Substitutions in a minibinder against dipteran peptidyl-tRNA hydrolase

A phenylalanine on a helix of the target, peptidyl-tRNA hydrolase from Diptera, lay against side chains from three strands of a 69-residue minibinder. All structures were modeled, and every binding effect is a prediction derived from them rather than a measurement.

Target sequence: MLDEKQVVSGLIVLLSFFVGYKYGIKVTESRKGPSEESSGKNGSFIFSDHLRGDYKMVLVVRNDLKMGKGKIAAQCGHASVGAFENGMKKCPQLVHRWNCSGSAKIAVKVESEGELNEIHKKAKSLGLNCCVIRDAGRTQLEPNTKTVLAVGPGLVREIDQVTGHLKLL

Starting binder, the initial running best: DDDEDKIFIRFEFRDDGPGGFFLKFEFQYSDPNGNSLFIFFYYYYNGDRAVFNFDIIIVYDDRIIFRSF

Computed backbone of the complex, before any changes:
Amino acid sequence: MLDEKQVVSGLIVLLSFFVGYKYGIKVTESRKGPSEESSGKNGSFIFSDHLRGDYKMVLVVRNDLKMGKGKIAAQCGHASVGAFENGMKKCPQLVHRWNCSGSAKIAVKVESEGELNEIHKKAKSLGLNCCVIRDAGRTQLEPNTKTVLAVGPGLVREIDQVTGHLKLL
Amino acid sequence: DDDEDKIFIRFEFRDDGPGGFFLKFEFQYSDPNGNSLFIFFYYYYNGDRAVFNFDIIIVYDDRIIFRSF
């Protein structure tokens, strides 16, 4: 199934991740004071009742564009990364909880830009984290075409208000 | 040549000053048959805690399999 080139490339990625991970841990340890490790300030993380529950991210894909599977995968990956980045700025505790609970992602589809825009508008009106991915024009799509909308990460109940009616991709 | 395997790798690093940093990594592999492997890793340190996410997306036999860690 996977050949040697795929395995070698994967190993390079894992090594880069391992180096980045160890470097990040090292910086975190040097910034903590001795008393912080066992104090009530565990990671600046305050767990509130309105944030209890299950978490997910929903990737809303423009099915009408008839993108190939590889293009869909790439755009979904970019949307996931973008939503994480934006979420860490806007609602980092929520992203942390989503990440600790399994980083669930669900792919759904819409059949027009108008439908995508309605989902995006509703998500924003509810204060949900979002990220829109546009094509850079390096494929058969026109430049700046919206391809995927990530909604979340967030509470399943809140995300479902916006995306729960959409069909799975 | 379009009938050979293709690899794309991208690193992005952003120093958020004394508060932290953001690391993004993307790996794409595709063969001539349309089978593909995508790995997305992102790591955010905000000055107190680090959070990371690791996505593996496999396109095989015209199906998409999405796994997160």

The first variant changed F to H at position 11 and F to Y at position 41. With the running best as the baseline, predicted affinity stayed about level, and neither was kept. On strand 3, Y41 traded packing against target F17 for a hydrogen bond to the backbone of target G20, perhaps an even exchange. Position 11 lost only a marginal contact.

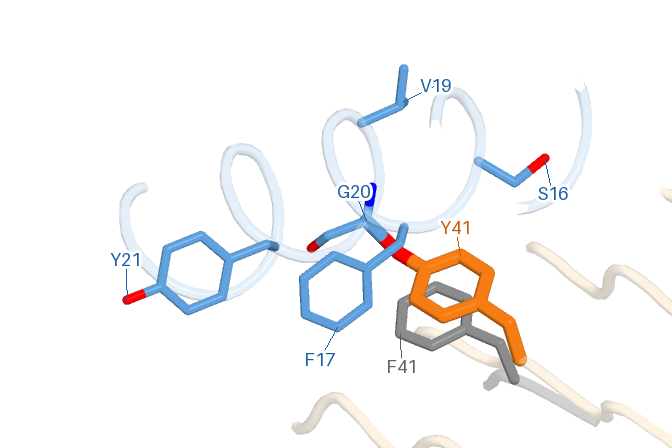
F to Y at position 41 near target F17 and G20, with the old side chain gray, the new one orange and target residues blue. Only one of the repeated predictions is pictured each time, with dashes for its possible hydrogen bonds; only those that persist from model to model count as bonds in the text.

Substituting Y to Q at position 45 and F to Y at position 66 pushed predicted binding downward, and both were dropped. Binder Y45 had rested on target V27, and binder F66 on target L59 and K105. The variant could not be placed reliably, leaving the cause unresolved.

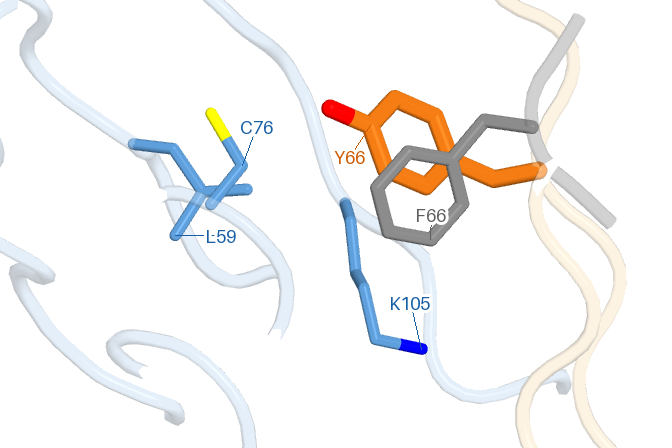
F to Y at position 66, with target L59, C76 and K105.

The variant with F to W at position 38 and I to R at position 57 lost predicted affinity and was discarded. Binder F38 had covered target G70, A73 and A74, with binder I57 also on that A73. Such small residues allow close approach, so larger side chains may have crowded the helix, although the new pose was uncertain.

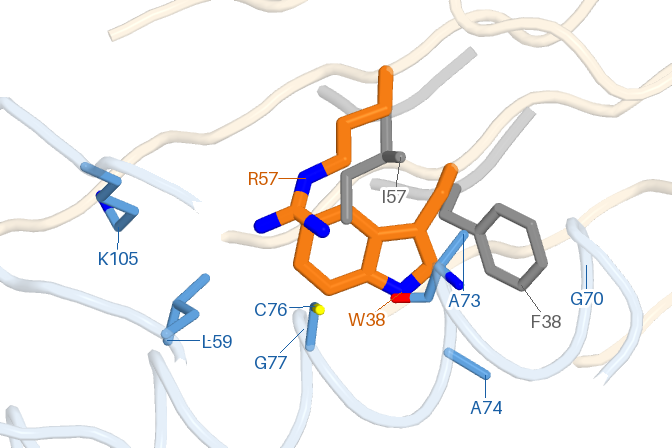
F to W at position 38 and I to R at position 57, overlaid on the earlier pose near target G70, A73 and A74.

Our model estimated that F to A at position 11 with Y to D at position 42 diminished binding, so the running best stood. Binder Y42 had hydrogen-bonded to target S80 and packed against V81 and F84. No dependable pose emerged, but a carboxylate would plausibly suit that nonpolar patch poorly.

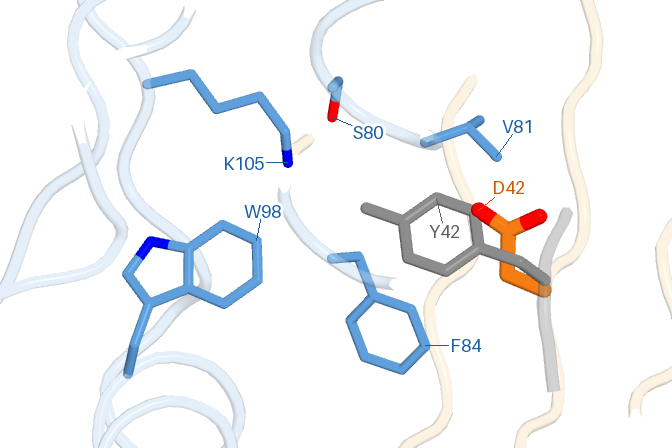
Y to D at position 42, overlaid on the earlier pose near target S80, V81 and F84.

Relative to the running best, D to E at position 62 with S to N at position 68 held predicted affinity near baseline, and neither was retained. Either acid in the loop only grazed target K69. Binder N68 preserved the hydrogen bond to target K105 and added one to the backbone of target S103, without evident benefit.

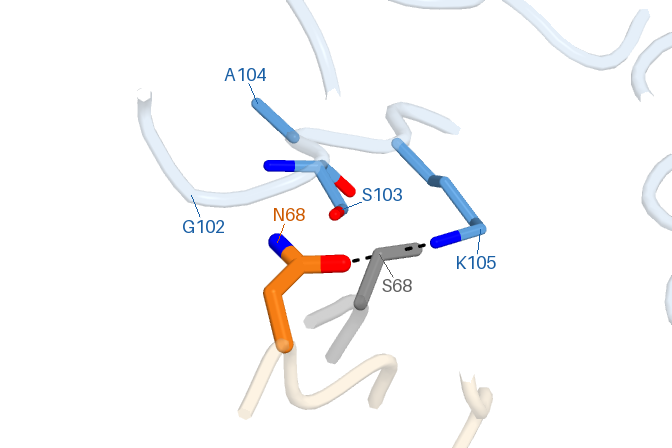
S to N at position 68 near target S103 and K105, with the old binder overlaid on the new pose.

Changing R to Y at position 49 and F to Q at position 66 moved computed binding downward, and the pair was set aside. Loop residue R49 had no stable partner, whereas binder F66 had lain against target L59 and K105. Losing that ring was a plausible cause, but the variant had no trustworthy pose to check.

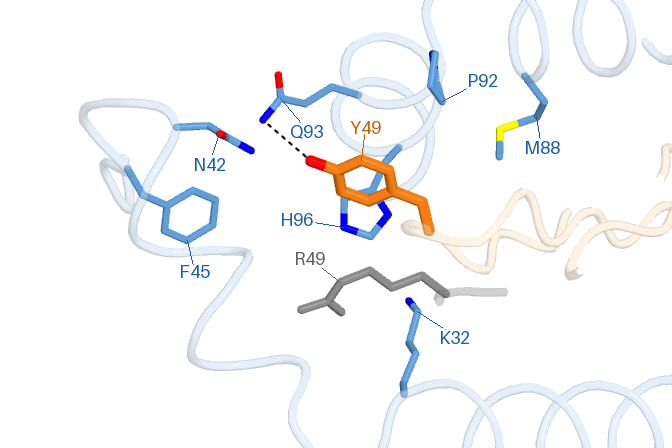
R to Y at position 49, with target M88, P92 and H96.

The variant with D to P at position 5 and V to L at position 51 gained predicted affinity and became the running best. Proline removed a loop charge near target D3, while the longer L51 on strand 4 kept target F84 and M88 and reached V95 and H96. Reduced repulsion, fuller packing or both may have helped. Elsewhere, binder R10 gained a hydrogen bond to target H78, and those to target S80 disappeared.

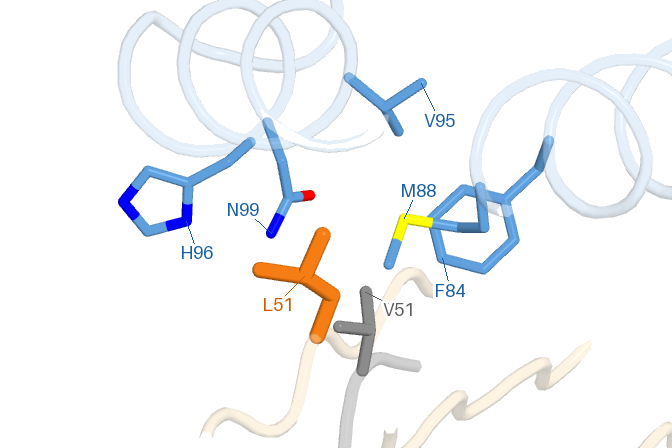
V to L at position 51, with target F84, M88, V95 and H96.

By our model's estimate, R to D at position 49 with N to R at position 53 boosted binding, and both were carried forward. Binder D49 hydrogen-bonded to target H96, which arginine had only brushed. Binder R53 retained hydrogen bonds to target N99 and S103 and added packing against F84 and W98. Together these gains apparently outweighed the like charge of nearby target K105 and a lost salt bridge between binder K24 and target E85.

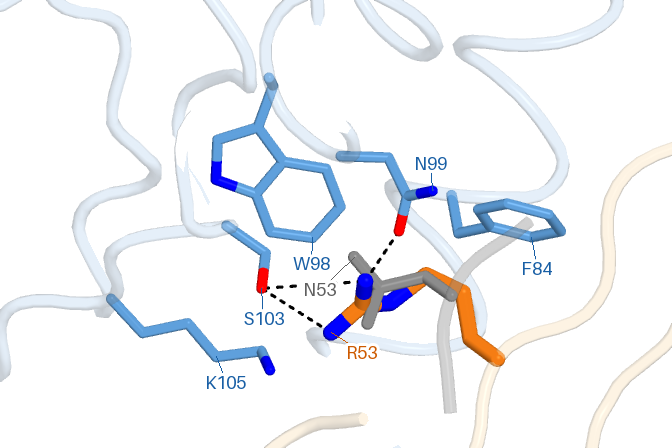
N to R at position 53, with target F84, W98, N99, S103 and K105.

Against the running best, D to Y at position 16 with K to L at position 24 raised predicted affinity greatly, and this variant took its place. On strand 1, D16 had faced the like charge of target E85. Tyrosine instead hydrogen-bonded to that glutamate and packed against it and target K89. Binder L24 kept lysine's contact with target V81 without carrying a charge. Either change could have contributed.

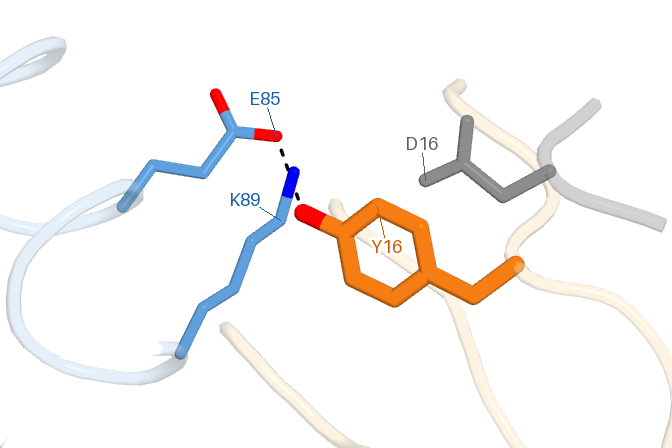
D to Y at position 16, with target E85 and K89.

Substituting I to W at position 57 and V to W at position 59 pushed predicted binding sharply downward, and neither was kept. Position 57 left target A73 for L59, C76, G77, S80 and K105, while position 59 stayed on target K69. The pose shifted and binder I64 lost target K69 and I72, suggesting that the added bulk displaced existing packing.

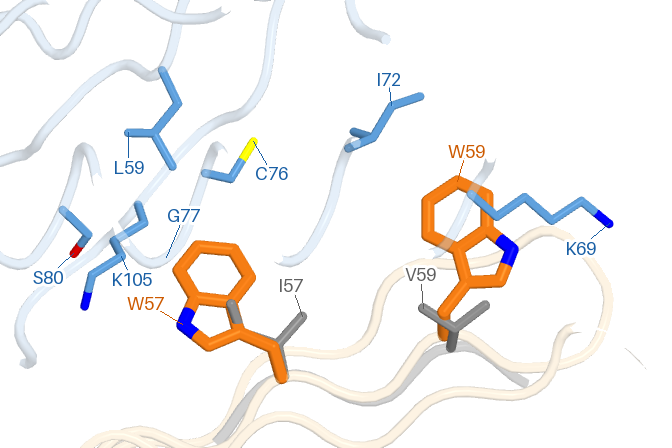
I to W at position 57 and V to W at position 59, with target K69, C76, S80 and K105.

The variant with I to M at position 7 and I to E at position 64 lost modeled affinity and was dropped. Position 7 made no lasting contact in either form. On strand 5, E64 lay against target A73 instead of K69 and I72, and formed no salt bridge with the lysine. Nonpolar packing probably served this position better.

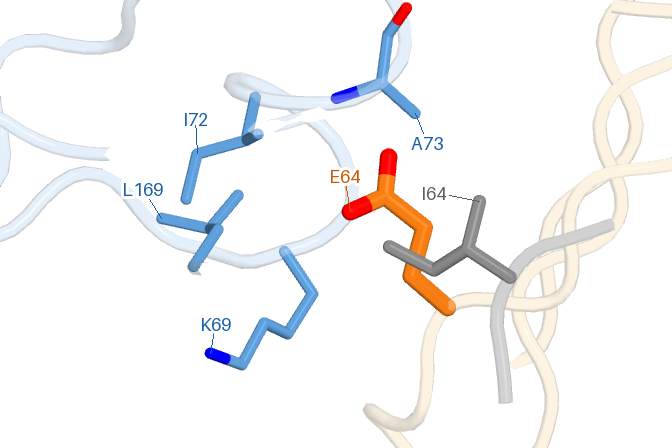
I to E at position 64, with target K69, I72 and A73.

Our model estimated that F to L at position 8 with F to I at position 25 left binding essentially unchanged, so neither was adopted. Position 8 remained out of steady contact. Position 25 moved from target L14 to S16 and F17, suggesting that this helix accepted alternative packing.

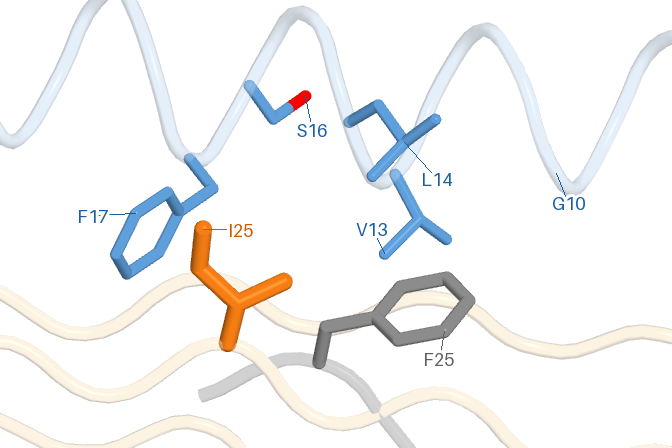
F to I at position 25, with target L14, S16 and F17.

Compared with the running best, L to V at position 51 with R to H at position 53 lowered predicted affinity greatly, and both were rejected. Valine no longer reached target H96. Histidine kept target F84, W98 and N99 but hydrogen-bonded to K105 instead of S103. The shorter side chains may have fitted less well, although these modest contact changes did not fully explain the size of the loss.

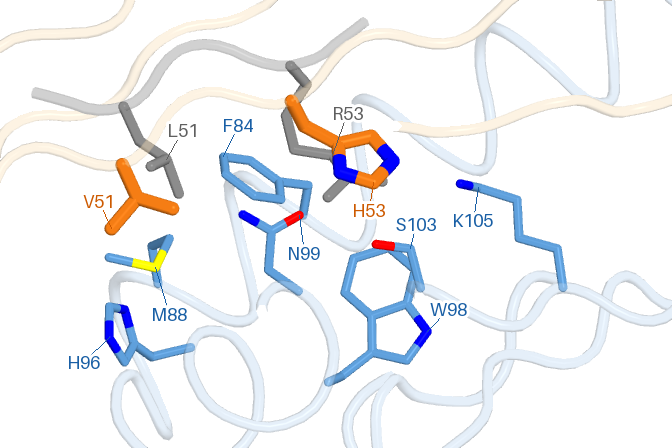
L to V at position 51 and R to H at position 53, with target F84, H96, W98 and S103.

Changing F to G at position 22 and F to L at position 41 drove computed binding downward, leaving the running best in place. Binder F22 had covered target V81, F84 and E85, and binder F41 had met target L14 and F18. Neither replacement held a contact, and binder Y44 and L51 also left target F84, consistent with a wider loss of packing.

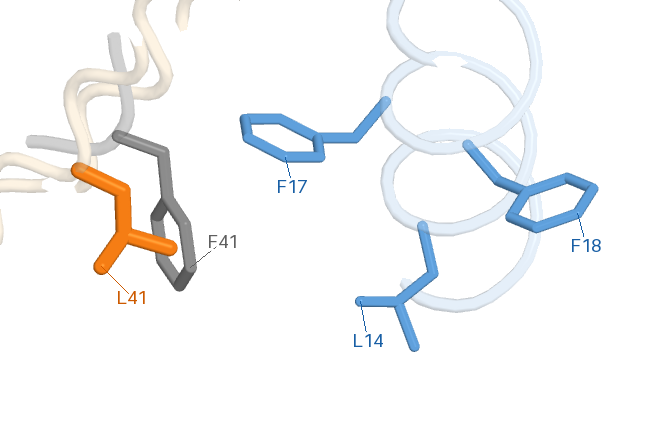
F to L at position 41, with target L14, F17 and F18.

The variant with Y to I at position 16 and V to L at position 59 lost predicted affinity and was not retained. Binder I16 could not form tyrosine's hydrogen bond and scarcely reached target E85. Position 59 still contacted target K69, making the missing tyrosine the likelier cause.

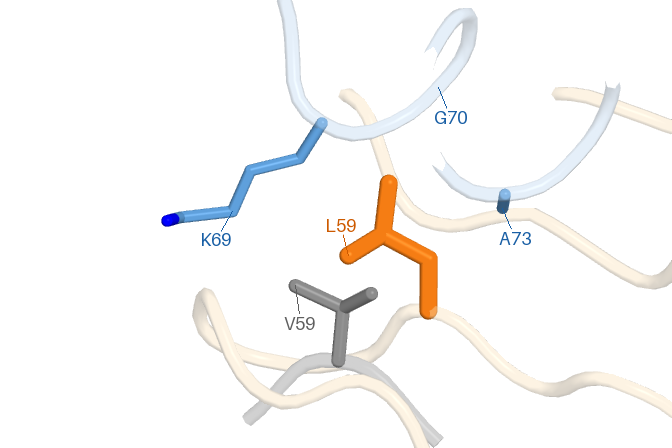
V to L at position 59, with target K69, G70 and A73.

In our model, R to E at position 14 with F to Y at position 25 did not appreciably change binding, and the running best stood. Position 14 exchanged a salt bridge with target E85 for one with K89, while placing its new negative charge near E85. Binder Y25 left target L14 and hydrogen-bonded to S16. Gains and losses may have canceled.

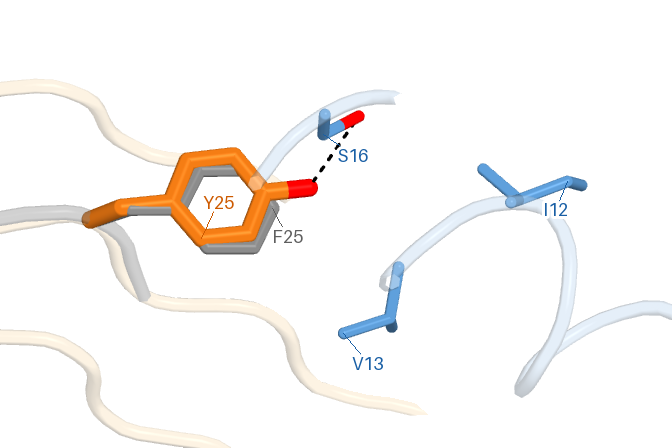
F to Y at position 25 near target V13 and S16, with the old binder overlaid on the new pose.

The best design overall carried P5, Y16, L24, D49, L51 and R53. It had a confidently modeled interface and was predicted to bind far better than the start.

Final sequence: DDDEPKIFIRFEFRDYGPGGFFLLFEFQYSDPNGNSLFIFFYYYYNGDDALFRFDIIIVYDDRIIFRSF

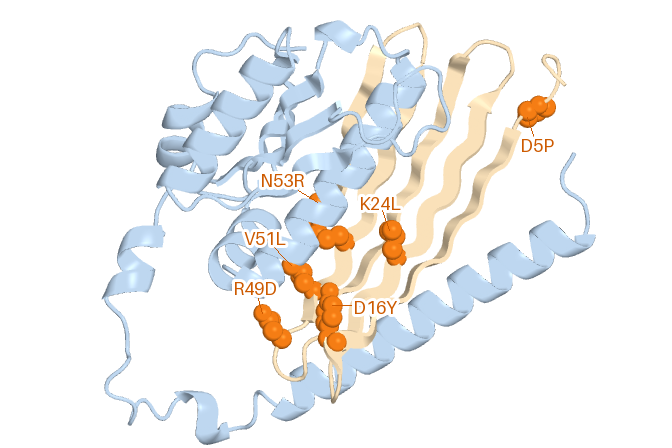
The final complex, with the target pale blue, the binder pale orange and side chains differing from the start as orange spheres.

The predictions favored a nonpolar binder face of F22, L24, F40, Y42, Y44 and L51 over target V81, F84 and M88. Around it, they favored side chains that both packed and hydrogen-bonded: binder Y16 at target E85, binder D49 at target H96, and binder R53 at target W98, N99 and S103. Because substitutions came in pairs, individual contributions remained inferences. Binder positions 14, 25, 62 and 68 tolerated the changes tried. The predictions disfavored added bulk at binder positions 38 and 57, acids at 42 and 64, shorter side chains at 51 and 53, and replacement of the binder's Y16, F22 or F66.